An arginine projects from a helix of this PadR family transcriptional regulator from Comamonadaceae, setting a long, positively charged side chain beside a patch of leucines and alanines. That patch, a nearby proline loop and the N-terminal strand make up the site approached here by a nanobody. All structures and binding effects that follow are predictions, and they may be mistaken.

The target sequence is MNAHQKLSPRHARVIQALLPGNWVIREALDRVAGSSNGPDVIYQLRGKFGYDAIESERIEAVDRDGKACQVGRYRLTQQGRERLAQISANANTHGEAAA

The starting nanobody is QVQLQESGGGLVQAGGSLRLSCAASGTIESFNFVGWYRQAPGKERELVAGISRGGSTGYADSVKSRFTISRDNAKNTVYLQMNSLKPEDTAVYYCAAFLVTDSLGVYWGQGTQVTVSS

The two are predicted to dock like this:
Amino acid sequence: MNAHQKLSPRHARVIQALLPGNWVIREALDRVAGSSNGPDVIYQLRGKFGYDAIESERIEAVDRDGKACQVGRYRLTQQGRERLAQISANANTHGEAAA
Amino acid sequence: QVQLQESGGGLVQAGGSLRLSCAASGTIESFNFVGWYRQAPGKERELVAGISRGGSTGYADSVKSRFTISRDNAKNTVYLQMNSLKPEDTAVYYCAAFLVTDSLGVYWGQGTQVTVSS
């Protein structure tokens, strides 16, 4: 019972980073995505898996100049993990299982 | 071709324990995530516990502290130790593995029945 959803390389890298369920800060997300706009990748992934699939929040941090700031961070939610698994179940319903 | 096989289910009295096994035909540590899901009759399949490639674990609130997920890379097996079982844990338990390459691959086992009698 196997299913696949095609991903761009950028989407694949971001999903890999989020799958552990740990928080990923914006700077790390941008590095993983390979662009200066990792949040756009998050927006696109939410479109694929639902808004509740990825949690985001802002946290207190210190910028490179030593000043207080807030940075974004992201993680895959339990809903997101369930939705990723449901892609396989839905694919099996609509297609033939590989043998 | 990735294949997963669950085992270790059965009938157990409330308060008892079971250990489920998910054996993989490939290298289990190459998966980005392996999870145990369960589905009771008439209910949606839910994630119970998961383990990432790096070893991070997570649990549903309903099983936290009672269930423990672990991985033995030498045996290509992920385990779910289920303690203090309750009738509400009765379900078919499925192992799922996620592999992310240029696509998201999700691989399921066939399921193993767990029945907890009161």

Numbering is sequential along each chain and follows no antibody scheme. Every swap is made in the nanobody, and each variant is built on and compared with the incumbent, the best design up to that point.

V106L is predicted to be unfavorable for binding. In CDR3, V106 rests against target A85 and S88 while its backbone hydrogen-bonds to that of target A3. The leucine variant cannot be placed reliably, perhaps because a longer side chain does not fit between the target's helix and strand.

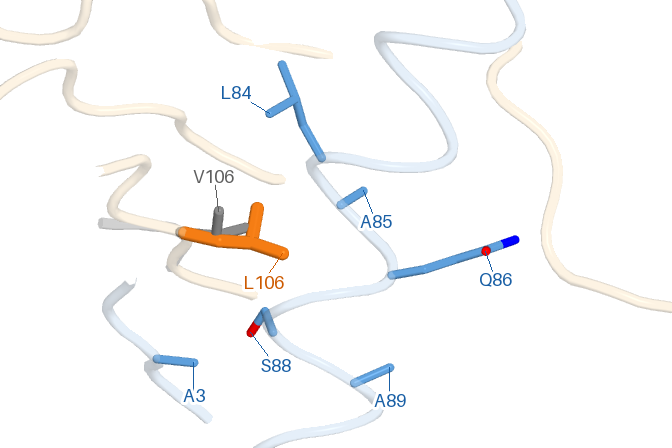
V106L laid onto the earlier pose near target A3, A85 and S88, with the old side chain gray, the new one orange and target residues blue. Only one of the repeated predictions is pictured each time, with dashes for its possible hydrogen bonds; some don't hold up in repeat predictions, and the text doesn't count them.

Applied to the starting binder, S103T/G105N is predicted to be beneficial for binding. T103, like the serine before it, only grazes target Q5, K6 and L7, and N105 loses the glycine's faint contact with target A3 and H4. The pose moves, bringing framework Y37 against target E82 but breaking the backbone hydrogen bond from binder L104 to target Q5. These contacts do not explain the gain, and neither swap can be credited alone. Both are carried forward.

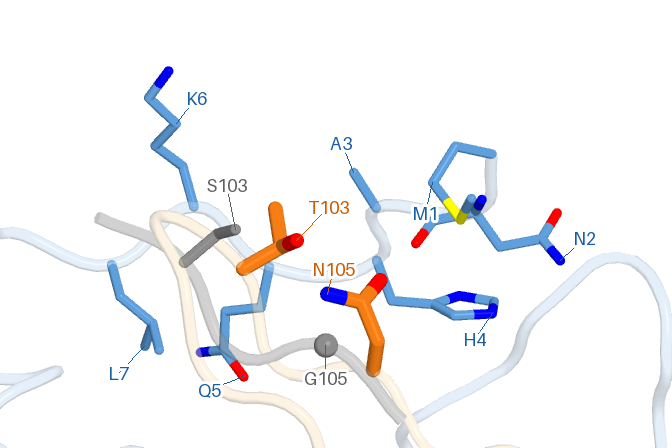
S103T/G105N beside target A3, H4, Q5, K6 and L7.

With Y107W in place, predicted binding falls. Y107 has no lasting target contact in this incumbent, and tryptophan merely brushes target N90. Meanwhile binder V106 leaves target A85, suggesting that the larger ring disturbs its neighbor while adding little itself.

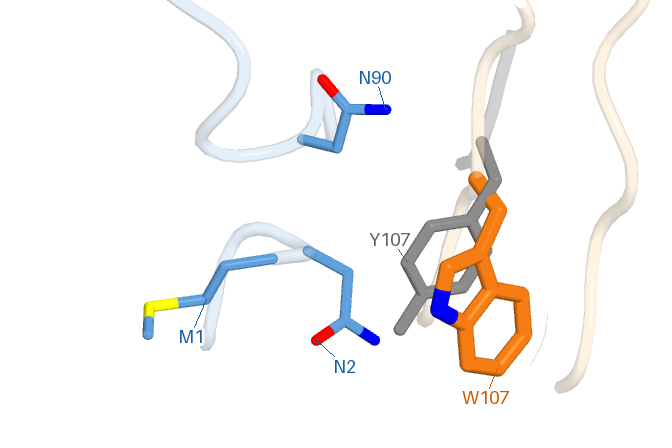
Y107W with target M1, N2 and N90.

Relative to the incumbent, V100Q greatly weakens the modelled association. V100, in CDR3, lies against A12 and Q16 on a target helix, and its backbone hydrogen-bonds to Q16. No dependable pose emerges with glutamine, which is probably too long and polar for this close contact.

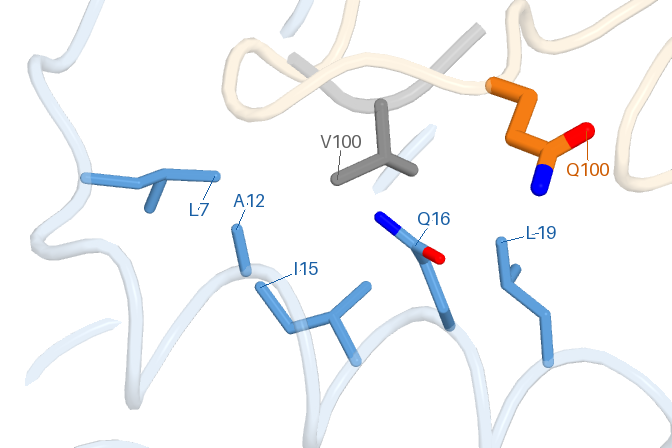
V100Q laid onto the earlier pose beside target A12, I15 and Q16.

As for V100G/Y107M, the binder is expected to end up binding much worse. Its placement becomes uncertain. Glycine removes the side chain that meets target A12 and Q16 and makes the loop more flexible, whereas methionine replaces a tyrosine with no regular partner. The lost valine is the likelier cause, although the pair cannot be separated.

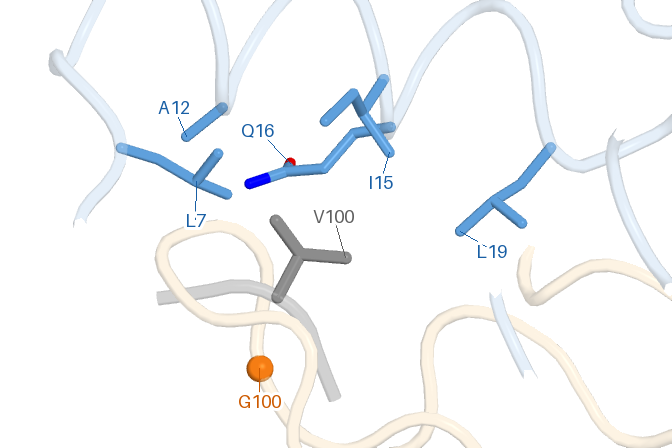
V100G laid onto the earlier pose beside target A12, I15 and Q16.

V106Y is strongly unfavorable for predicted binding. The valine's contacts with target A85 and S88 give way to an unresolved pose. As with leucine, the likely difficulty is excess bulk against the helix.

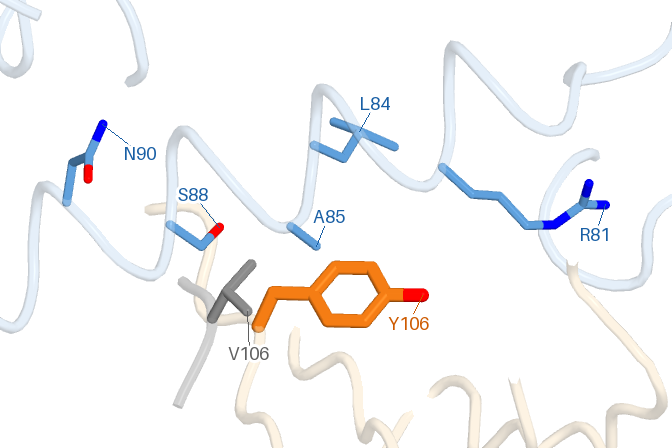
V106Y near target L84, A85 and S88.

In this binder, F33T/D102G is predicted to be detrimental to binding. F33, in CDR1, covers target L19 and R81, while D102, in CDR3, forms a salt bridge with target K6 and a backbone hydrogen bond with target L7. The variant gives up both a ring and a charge and has no trustworthy pose. Either loss could be responsible.

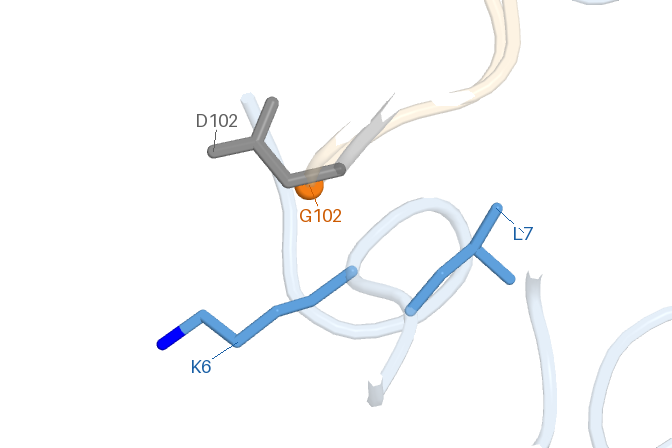
D102G beside target K6 and L7.

Once Y107Q is introduced, computed binding drops. The tyrosine has no persistent contact to lose, yet the glutamine variant fails to settle convincingly on the target. The contacts leave this result unexplained.

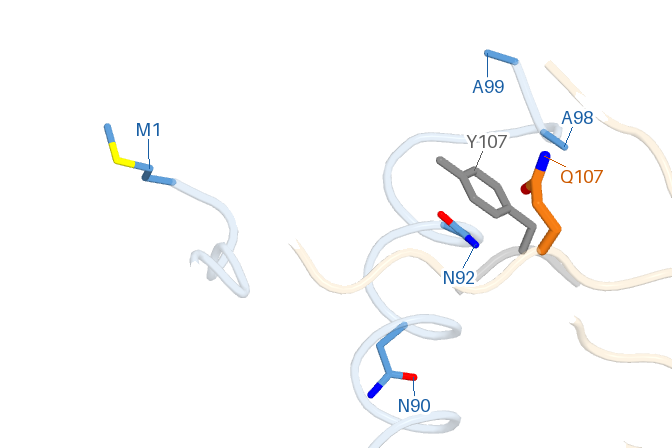
Y107Q with target M1, N90 and N92.

Compared with the incumbent, F98L strengthens the predicted association. F98, near the start of CDR3, touches target L19, L84 and A85, and leucine retains only L84 and A85. The binder repositions, and although its V106 leaves target S88, T103 now meets target Q5, and L104 gains contact with target L7 and recovers its backbone bond to Q5. A smaller hydrophobic residue may let the loop sit closer to the target's strand. F98L is retained.

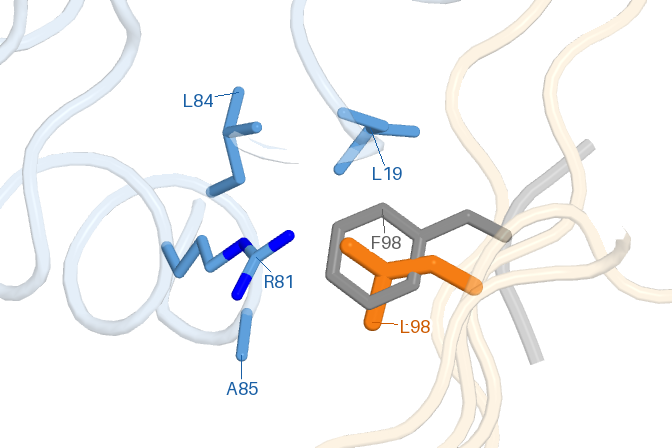
F98L among target L19, R81, L84 and A85.

With G58Q, the binder is expected to bind better. Glycine at this CDR2 position makes no sustained contact, whereas glutamine lies against target R81. Hydrogen bonds also appear from the backbone of binder L47 to target Q78 and from binder S52 to the backbone of target L19. A long, uncharged polar side chain plausibly suits the arginine, adding surface without repelling it. The swap joins the incumbent.

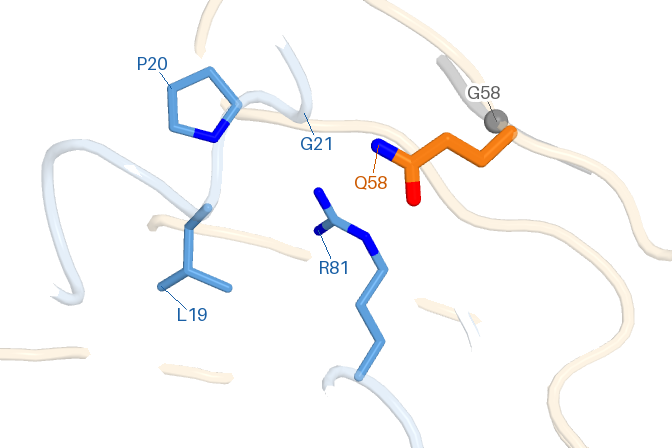
G58Q near target L19, P20 and R81.

V106I is predicted to be highly unfavorable for binding. V106 now sits against target A85 and I87, with its backbone bonded to target A3. Isoleucine preserves the branching and adds just one carbon, yet the pose becomes unreliable. Together with the leucine and tyrosine variants, this points to a tight size limit.

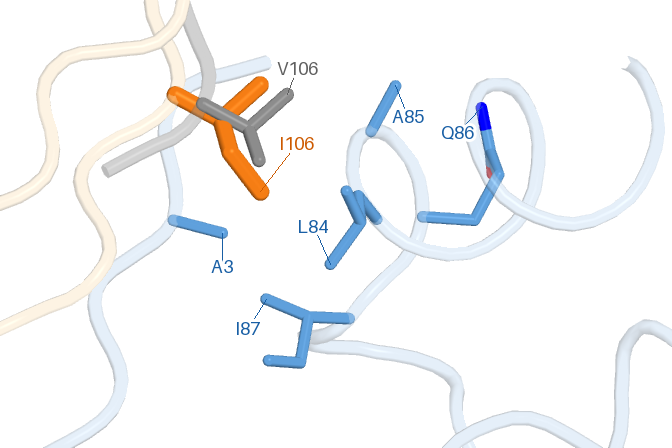
V106I near target A3, A85 and I87.

Applied to the incumbent, L104V/Y107R is predicted to be very detrimental to binding. L104 reaches a hydrophobic cluster of target L7, F49, L84 and I87 and pairs its backbone with target Q5. Valine keeps only L84 and forms a backbone hydrogen bond to target S88. Y107 by now lies against target N2 and H4, contacts that arginine does not maintain.

In the altered pose, binder S56 meets target P20 and V106 meets target S88, but binder R45, S52 and T103 lose their interactions with target Q86, L19 and Q5, respectively. Both swaps remove contacts, so either may contribute.

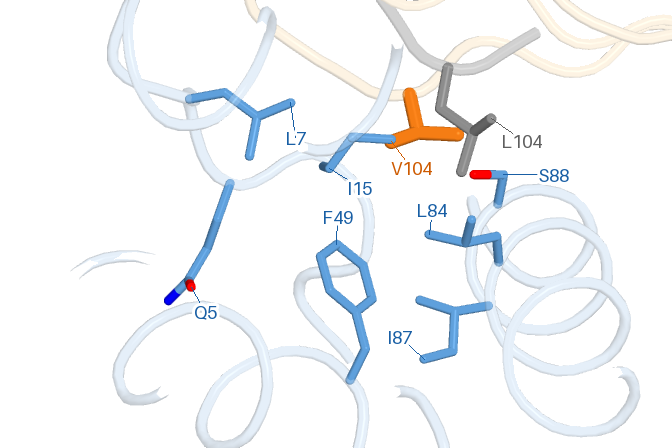
L104V among target L7, F49, L84, I87 and S88.

With N32Y in place, predicted binding falls sharply. N32, in CDR1, rests against target L19. An aromatic ring might seem a good partner for leucine, but no credible pose results, possibly because there is too little room for it.

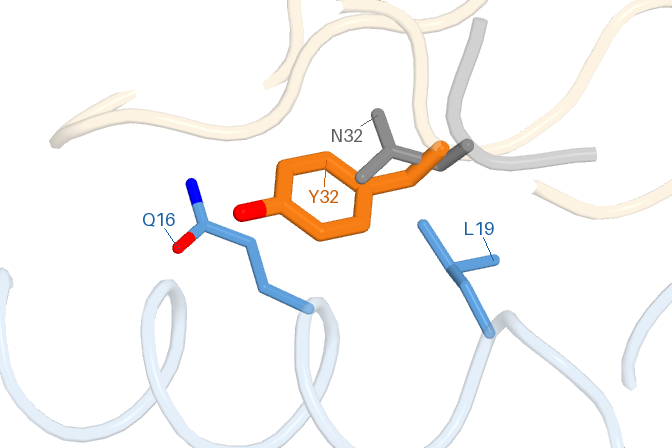
N32Y beside target Q16 and L19.

Relative to the incumbent, L98E/V106I severely weakens the computed association. The binder's position is left in doubt. Glutamate would put a charge where L98 meets nonpolar target L84 and A85, and isoleucine would crowd the valine's place by A85 and I87. Since V106I alone is already very damaging in the predictions, the glutamate's share is unknown.

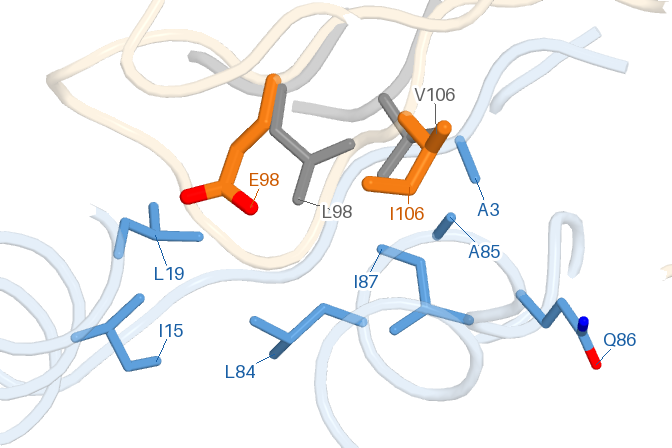
L98E/V106I laid onto the earlier pose near target L19, L84, A85 and I87.

As for S52K, the binder ends up with much worse predicted binding. S52, in CDR2, sits against target P20 and hydrogen-bonds to the backbone of target L19 and P20. The lysine variant finds no secure placement. Its long chain probably cannot reproduce the hydroxyl's short-range bonds, and it brings a positive charge near target R81.

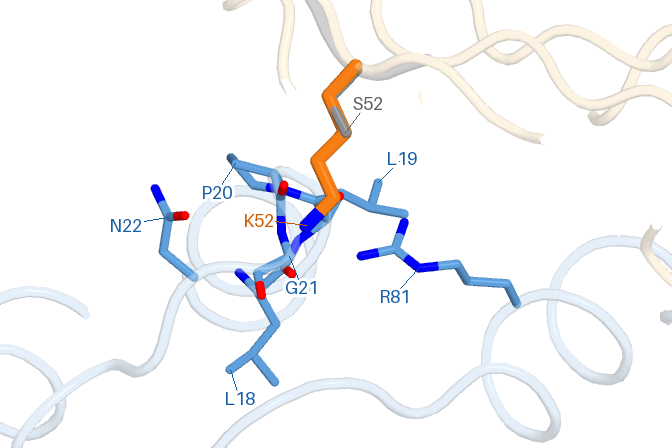
S52K laid onto the earlier pose near target L19, P20 and R81.

Q58A/T103Q is markedly unfavorable for modelled binding. Alanine removes most of the side chain that meets target R81, while glutamine replaces a compact threonine lying along target H4 and Q5. The pose is indeterminate. The result fits the earlier benefit of Q58 but does not isolate it.

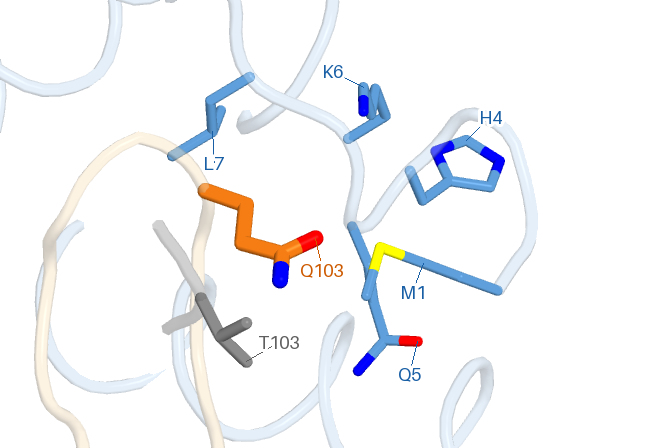
T103Q beside target H4, Q5 and K6.

For this binder, L104V/Y107F is predicted to be severely detrimental to binding. V104 again bonds through its backbone to target S88, but it leaves the hydrophobic cluster and the pairing with target Q5. Phenylalanine does not hold the tyrosine's contacts with target N2 and H4. Binder T103 also leaves target H4 and Q5, and S52 loses its bond to target L19. A similar decline with two different residues at 107 casts suspicion on the shortened 104, though both variants also lack the tyrosine hydroxyl.

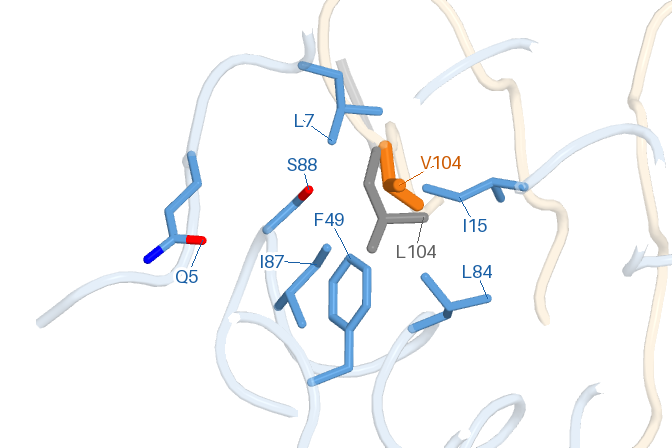
L104V with target Q5, L7, F49, L84 and S88.

With F33R in place, expected binding falls steeply. The phenyl ring spans target L19 and R81, and the arginine variant has no well-defined pose. It probably sacrifices hydrophobic contact with the leucine while placing like charges together.

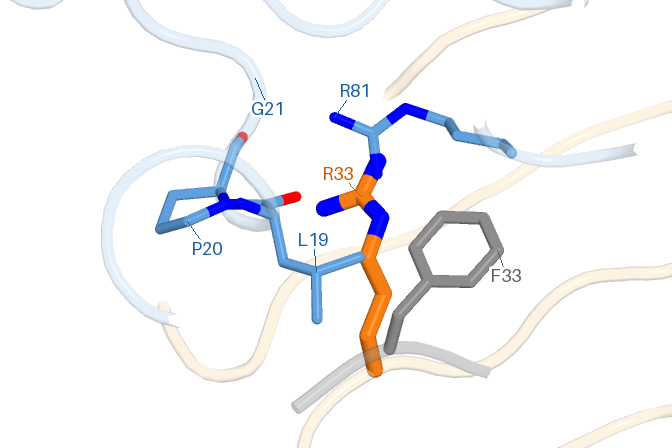
F33R laid onto the earlier pose near target L19, P20 and R81.

Relative to the incumbent, S56D leaves the predicted association essentially unaltered. S56, in CDR2, hydrogen-bonds to the backbone of target P20, whereas aspartate simply rests against that proline. The bond seems dispensable or is offset by the new contact, and the incumbent keeps its serine.

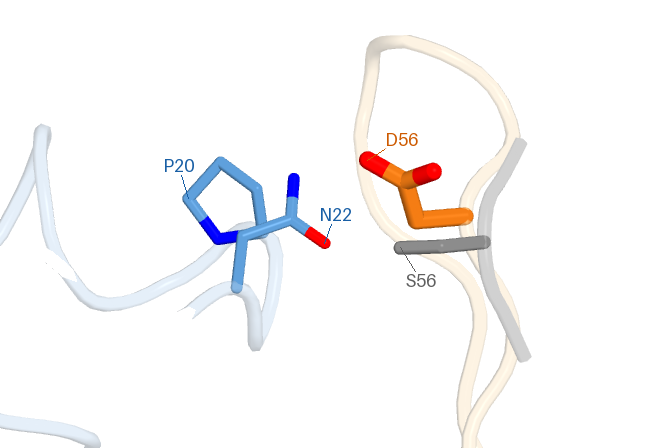
S56D beside target P20 and N22.

The best design overall carries G58Q/F98L/S103T/G105N. It is predicted to bind far better than the starting nanobody, with a confidently modelled interface.

Its sequence is QVQLQESGGGLVQAGGSLRLSCAASGTIESFNFVGWYRQAPGKERELVAGISRGGSTQYADSVKSRFTISRDNAKNTVYLQMNSLKPEDTAVYYCAALLVTDTLNVYWGQGTQVTVSS

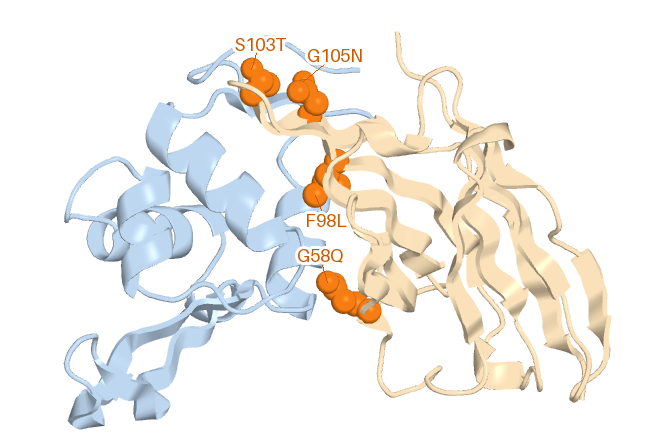
The final complex, with the target pale blue, the binder pale orange and side chains that differ from the start as orange spheres.

Against this target, the predictions favor a CDR3 that follows the N-terminal strand and presents closely sized hydrophobic residues to the helices. This means binder V100 against target A12, I15 and Q16, leucine in preference to phenylalanine at 98 against target L84 and A85, and V106 against target A85 and I87. Binder L104 fills the cluster around target L7 and F49, and D102 pairs with target K6, although neither is tested alone. T103 and N105, favored as a pair, end up along target H4, with Y107 beside them.

Elsewhere, the predictions favor an aromatic binder F33 over target L19 and R81, a neutral polar Q58 beside that arginine, and small polar residues at 32 and 52 near target L19 and P20. Framework Y37, R45, L47 and W108 add contacts along the helix from target Q78 to Q86, and position 56 tolerates serine or aspartate. The changes to avoid are added bulk at 32 or 106, a long polar side chain at 100, positive charge at 33 or 52, replacement of Y107 and, probably, a shorter side chain at 104.